Our target is a DUF4364 domain-containing protein from Eubacteriales. The site in question is a mostly helical surface, where two neighbouring aromatic side chains lie among polar and acidic ones.

Here is the target sequence: MNENTEKIIEPKMRFDAFMANVKDGGLRSVSSIYMLVCYIVANMNKRVSAATIIEAVNDAMIANYFEISDAVNKLIKAGTINEGDDKMLYMDEQDVKEIALIEKDLPLTIRQRSIKACQKVIARESYKRENKVICEQVDGGYKVHLKVSDNTTDFMNLELFAVTDTQAELIKDKFISDPAAVYETLIDAIFNN

And here is the 85-residue minibinder we started from: STADELRKVLFELFNIFEEKYPEKLKQNLEAAYERIVEPEEDDIEQWEILVNFFEMLVKRVDNEELRRKIEEAKKLFEKLKEEYS

This is the structural model for those sequences.
Amino acid sequence: MNENTEKIIEPKMRFDAFMANVKDGGLRSVSSIYMLVCYIVANMNKRVSAATIIEAVNDAMIANYFEISDAVNKLIKAGTINEGDDKMLYMDEQDVKEIALIEKDLPLTIRQRSIKACQKVIARESYKRENKVICEQVDGGYKVHLKVSDNTTDFMNLELFAVTDTQAELIKDKFISDPAAVYETLIDAIFNN
Amino acid sequence: STADELRKVLFELFNIFEEKYPEKLKQNLEAAYERIVEPEEDDIEQWEILVNFFEMLVKRVDNEELRRKIEEAKKLFEKLKEEYS
Repeated sequence: MNENTEKIIEPKMRFDAFMANVKDGGLRSVSSIYMLVCYIVANMNKRVSAATIIEAVNDAMIANYFEISDAVNKLIKAGTINEGDDKMLYMDEQDVKEIALIEKDLPLTIRQRSIKACQKVIARESYKRENKVICEQVDGGYKVHLKVSDNTTDFMNLELFAVTDTQAELIKDKFISDPAAVYETLIDAIFNN
Repeated sequence: STADELRKVLFELFNIFEEKYPEKLKQNLEAAYERIVEPEEDDIEQWEILVNFFEMLVKRVDNEELRRKIEEAKKLFEKLKEEYS
């Protein structure tokens, strides 16, 4: 009896329900979900938590919340991925190198979307803690300073000029409402995504 | 049992989200329904996944009653975890 076939049957039933709701470009197999988790940890070593991966991958509609949760837990139990006391996930340097050798088995768009989704979740939580919009009056108007960071890395520092106080306040209000969306729009514009 | 109490609170959360936010969360709620009925008392990992799921949802809305209910679920989960530690 092939035990892998039996275990695939149970995940396949939940995975089939997941596939009914997944949009084009989502992951369709349990092994691809495992590879994705390993890829994220390898590329964000000690910078991403299980909670962040699960939320990000679910929000981006790359994988279902419960399927990604099960995969992360299984990888931690197997020792493929380690969770530190600070909840950050990591793997040793040799495993990072091994993931780099096989990462092309994941579509490039999935790899890019997953990292961007994780950065978006991190930026959203960092913004709630830090409130990083500064308006500075200068000759002829205002400088509006916009920042998105994860407490250790600044993903974006923008400086916009506004002619009037009203324009400066509008920039501030729009940014505060969804800073991750501003970052995503900038990145998409640069890379034509 | 503690597990029965936790399941009850999770269903209360599920019902509130399904009624108030059906279109916004439809896909996630469909996936959650089957998982609420399944855990045995000692399936600590599965209980944790469920509690974390609803906590993630509660953080996305501004609703004091839901915040109180998720805190109740978290307390029940910690009690259940201690019982099977």

Every structure was predicted, and every effect came from comparing modelled interfaces, with nothing measured.

At the outset, the binder's helices 2 and 3 gathered around that aromatic pair, target Y65 and F66. Binder A31, A32, R35 and L50 lay against F66, M56 lay against Y65, and I49 and F53 touched both. Binder R60 formed salt bridges with target E55 and D59. Each mutant was compared with the best design up to that point, which we'll call the parent sequence.

## R35K

We began in helix 2 with R35K. The arginine rested on target F66 and formed a salt bridge with target D70. Computed binding stayed about level, so the parent sequence stood. Lysine kept the F66 contact but lost the bridge, while binder N28 gained a hydrogen bond to the backbone of target Y65. Either the bridge contributed little or the new bond made up for it.

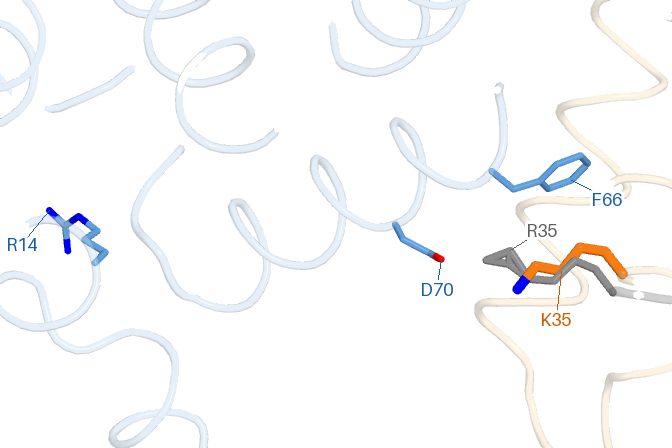
R35K near target R14, F66 and D70, with the old side chain in gray, the new one in orange and target residues in blue. In every panel, a dashed line is a polar contact in that particular model; the description keeps to bonds found in a majority of the models.

## E45I

In helix 3, E45I replaced a glutamate that touched and hydrogen-bonded to target N73, paired with target K77 and sat close to target D70. Computed binding went up, and this mutant became the parent sequence. Isoleucine only grazed N73, but binder Q27 now reached target M61, N64 and the backbone of N58. Removing a negative charge beside D70 probably outweighed the lost polar contacts.

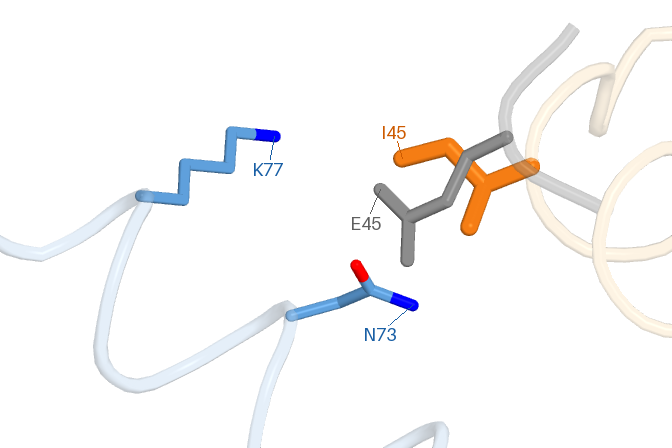
E45I with target N73 and K77.

## I49T

One turn along, I49T changed an isoleucine nestled against target Y65, F66 and S69. The mutant was expected to be a weaker binder and was set aside. Threonine still met both rings but no longer reached S69. Being smaller and more polar, it likely covered this hydrophobic patch less well.

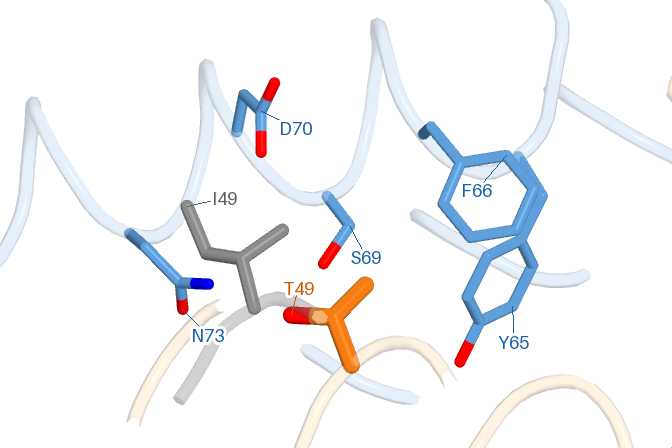
I49T with target Y65, F66, S69, D70 and N73.

## A31V

Back in helix 2, A31V enlarged an alanine whose only partner was target F66. This raised computed binding, and the valine was carried forward. It touched target N64 as well as F66, which suggests that its extra methyl groups filled spare room beside the ring.

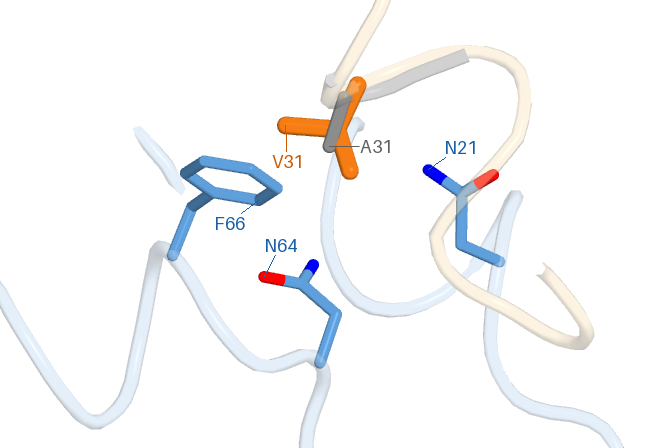
A31V with target N21, N64 and F66, the old binder overlaid on the new pose.

## I45E

I45E put glutamate back in place of the isoleucine, which by now rested against target N73. Computed binding fell sharply, so isoleucine stayed. Glutamate regained its salt bridge with target K77 but again sat near target D70. The pose shifted, and binder Q27 lost its hold on target N58 and M61, although new hydrogen bonds formed elsewhere. Both directions of this swap thus pointed to repulsion from D70.

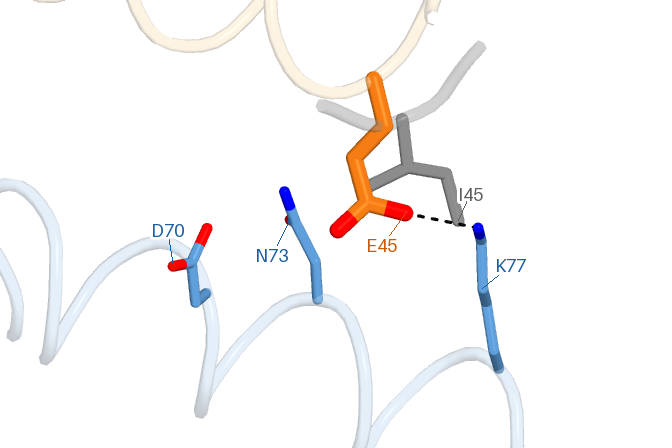
I45E with target D70, N73 and K77.

## L29K

L29K altered a helix 2 leucine that had no lasting contact with the target. The result was expected to be a stronger binder, and it became the parent sequence. Lysine made no lasting contact either, though its neighbour N28 settled against target N64. The contacts don't really explain the gain; perhaps a charged side chain better suited a position outside the interface.

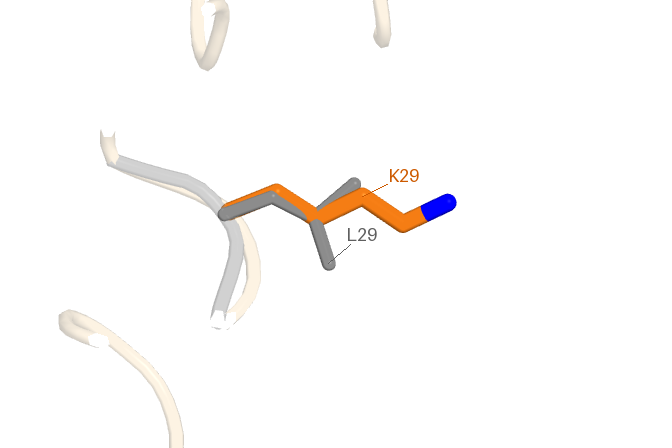
L29K, with the old binder overlaid on the new pose and no target residue near enough to draw.

## R67K

Over in helix 4, R67K exchanged an arginine that just brushed target T166. Computed binding was essentially unchanged, and the mutation was not kept. Lysine had no consistent partner on the target, so that glancing contact apparently mattered little.

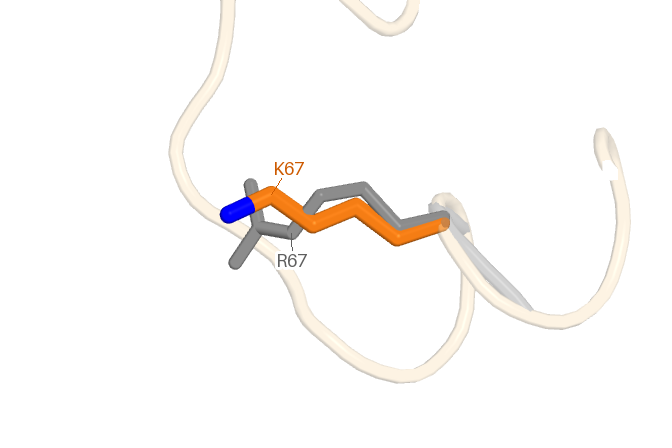
R67K, with the old binder overlaid on the new pose and no target residue in range.

## K26G

K26G removed the side chain of a binder loop lysine that leaned on target M61. There was no appreciable change in computed binding, and lysine remained. The M61 contact disappeared, as did the packing of binder N28 and V31 against target N64, while binder F53 gained a backbone hydrogen bond to target Y65. The lost contacts seemed dispensable, or at least replaceable.

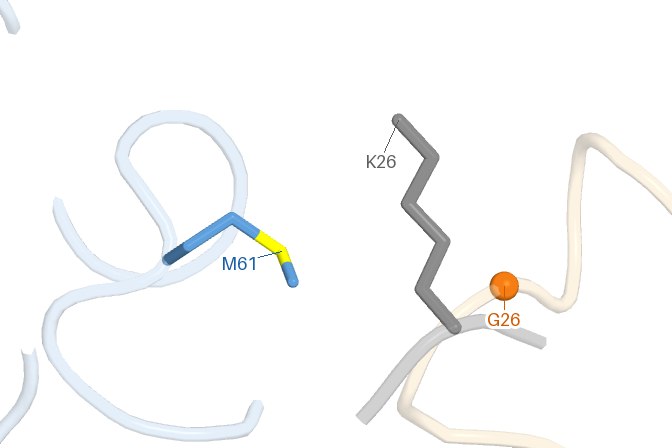
K26G with target M61.

## N28H

At the start of helix 2 came N28H. The asparagine hydrogen-bonded to target N58 and the backbone of target Y65, and lay against N64 and Y65. Computed binding dropped steeply, and the mutant was discarded. Histidine held on to Y65 and reached target F66, but let go of N58 and N64. Next door, binder Q27 lost its own bonds to N58. The bulkier ring probably disrupted a closely fitted polar network, and new backbone bonds from helix 3 to Y65 did not compensate.

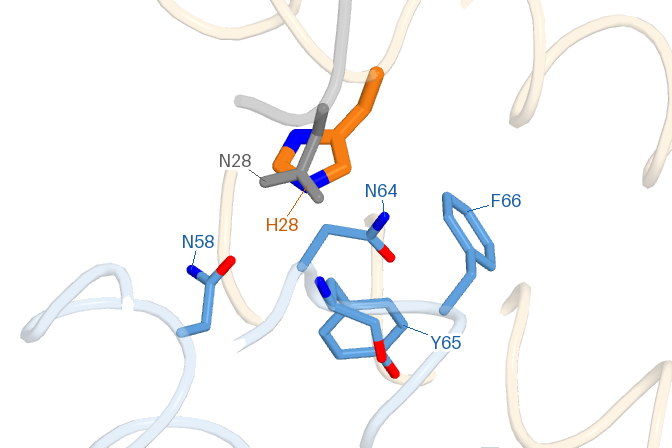
N28H with target N58, N64, Y65 and F66.

## D62S

In another binder loop, D62S replaced an aspartate that skimmed target T166 and L170. Computed binding held roughly steady, leaving the parent sequence in place. Serine met target Y142 through packing and a backbone hydrogen bond, while binder N28 slipped off target N64. These peripheral contacts may simply have carried little weight.

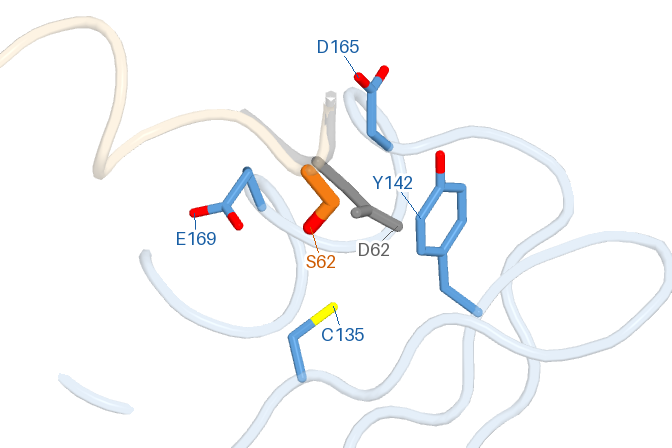
D62S with target C135, Y142, D165 and E169, the old binder overlaid on the new pose.

## Q27Y

Q27Y took us to the loop before helix 2. There, glutamine hydrogen-bonded to the side chain of target N58 and the backbones of target N58 and A63, and touched M61 and N64. Computed binding went down, so glutamine was retained. Tyrosine preserved the N58 bonds and lay against M61, A63 and N64, but lost the hydrogen bond to A63. Binder K26, N28 and V31 also shed contacts. The ring likely fitted this spot less well than a slim amide.

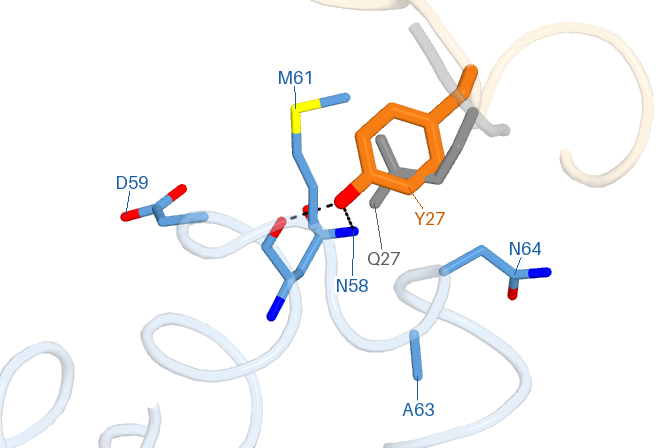
Q27Y with target N58, D59, M61, A63 and N64.

## F53M

In helix 3, F53M replaced a phenylalanine that sat against target Y65 and F66. The prediction was a weaker binder, and the mutation was dropped. Methionine touched the same pair, but binder Q27 lost a bond to target N58, and binder N28 left target N64. A flexible chain presumably matched the two rings less snugly than another ring had.

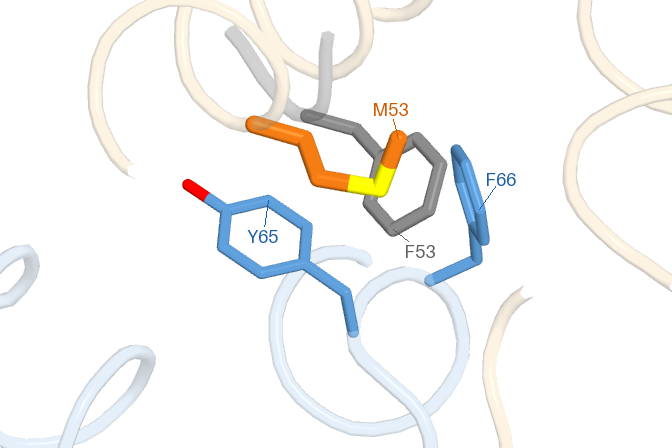
F53M with target Y65 and F66.

## V31P

V31P put proline where the helix 2 valine contacted target N64 and F66. This mutant was expected to be a much weaker binder, and valine stayed. Proline made no stable contact with the target, and the pose moved. Because proline lacks a backbone amide hydrogen, it may have distorted the helix as well as giving up the packing.

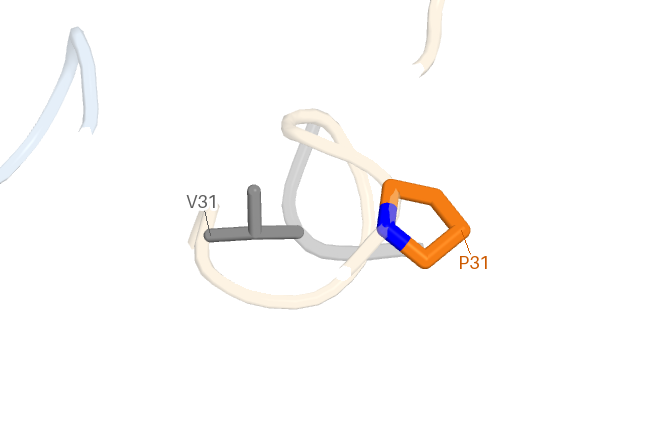
V31P, with the old binder overlaid on the new pose and no target residue close enough to show.

## R67Y

R67Y returned to the helix 4 arginine and its faint contact with target T166. Computed binding hardly moved, and the parent sequence was kept. Yet tyrosine lay against target T166, Q167 and L170, and binder K59 reached target E169. Extra contact at this edge apparently added little.

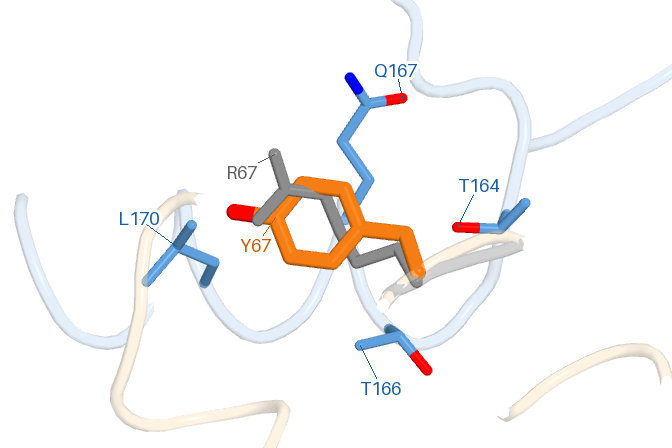
R67Y with target T164, T166, Q167 and L170, the old binder overlaid on the new pose.

## N52W

N52W placed tryptophan in helix 3, where asparagine had only lightly touched target Y65. Computed binding went down by a wide margin, and the mutant went no further. Tryptophan also merely grazed Y65, but the pose shifted and binder N28 came away from target N64. Its bulk may have forced the move, though the contacts alone don't establish that.

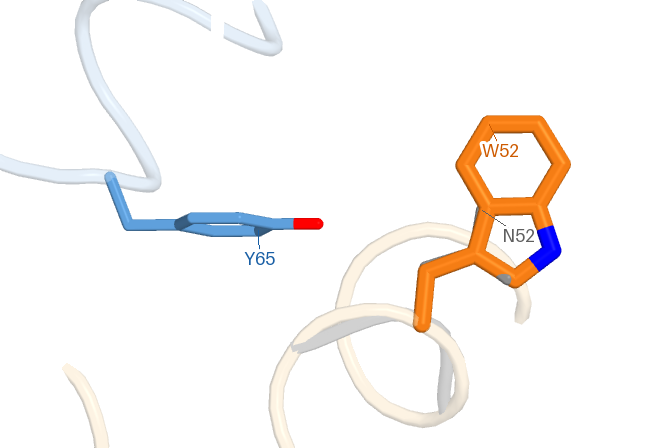
N52W with target Y65, the old binder overlaid on the new pose.

## Q27F

Q27F replaced the loop glutamine that bonded to target N58 and A63 and rested on M61 and N64. It lowered computed binding and was not adopted. Phenylalanine covered M61, A63 and N64 but made none of the hydrogen bonds, and binder K26 and N28 lost packing too. Since tyrosine had kept the N58 bonds and still fallen short, ring bulk or the missing A63 bond was the likelier shared cause.

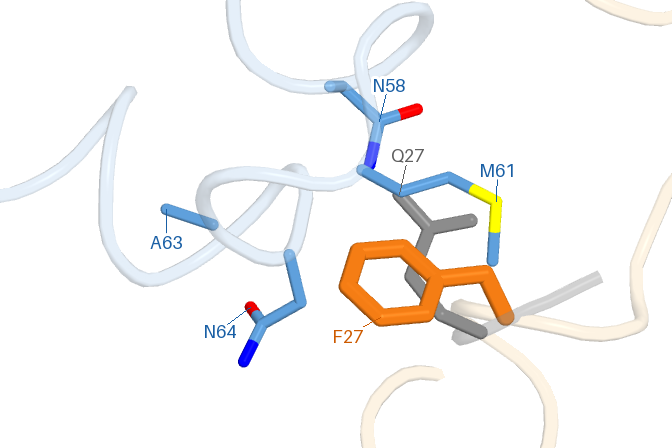
Q27F with target N58, M61, A63 and N64.

## What this target wants

The best design carried E45I, A31V and L29K. It was expected to be a far stronger binder than the start, and its interface was predicted with confidence.

Here is its sequence: STADELRKVLFELFNIFEEKYPEKLKQNKEVAYERIVEPEEDDIIQWEILVNFFEMLVKRVDNEELRRKIEEAKKLFEKLKEEYS

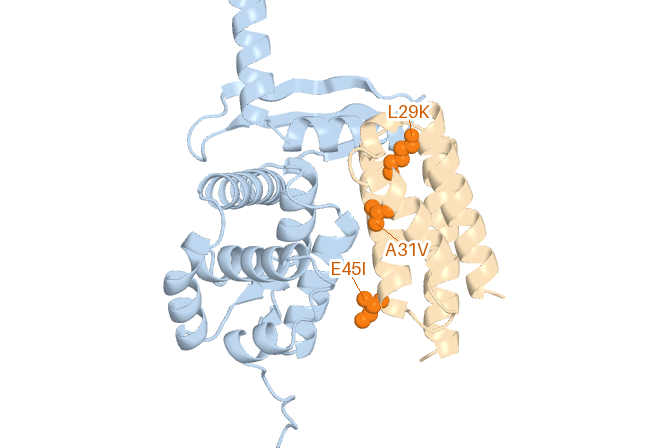
The whole final complex, with the target in pale blue, the binder in pale orange and the side chains changed by L29K, A31V and E45I as orange spheres.

So what should we take away? The predictions favored a close hydrophobic fit around target Y65 and F66. On the binder, that meant valine at 31, isoleucine at 49 and phenylalanine at 53, accompanied by A32, L50 and M56, which were never varied. Beside that core, they favored the amides of binder Q27 and N28, which hydrogen-bonded to target N58 and the target backbone.

At binder position 45, near target D70, they preferred isoleucine to glutamate, even at the price of a salt bridge. At 29 they preferred lysine to leucine, for unclear reasons. Binder R35, Q46 and R60 met the target's acidic residues, although lysine served about as well at 35 and the other two went untested. The substitutions tried at 26, 62 and 67 made little difference.

As for what to avoid in the binder, the predictions argued against negative charge at 45, rings at 27 or 28, proline at 31, a small polar residue at 49, tryptophan's bulk at 52 and loss of the aromatic ring at 53.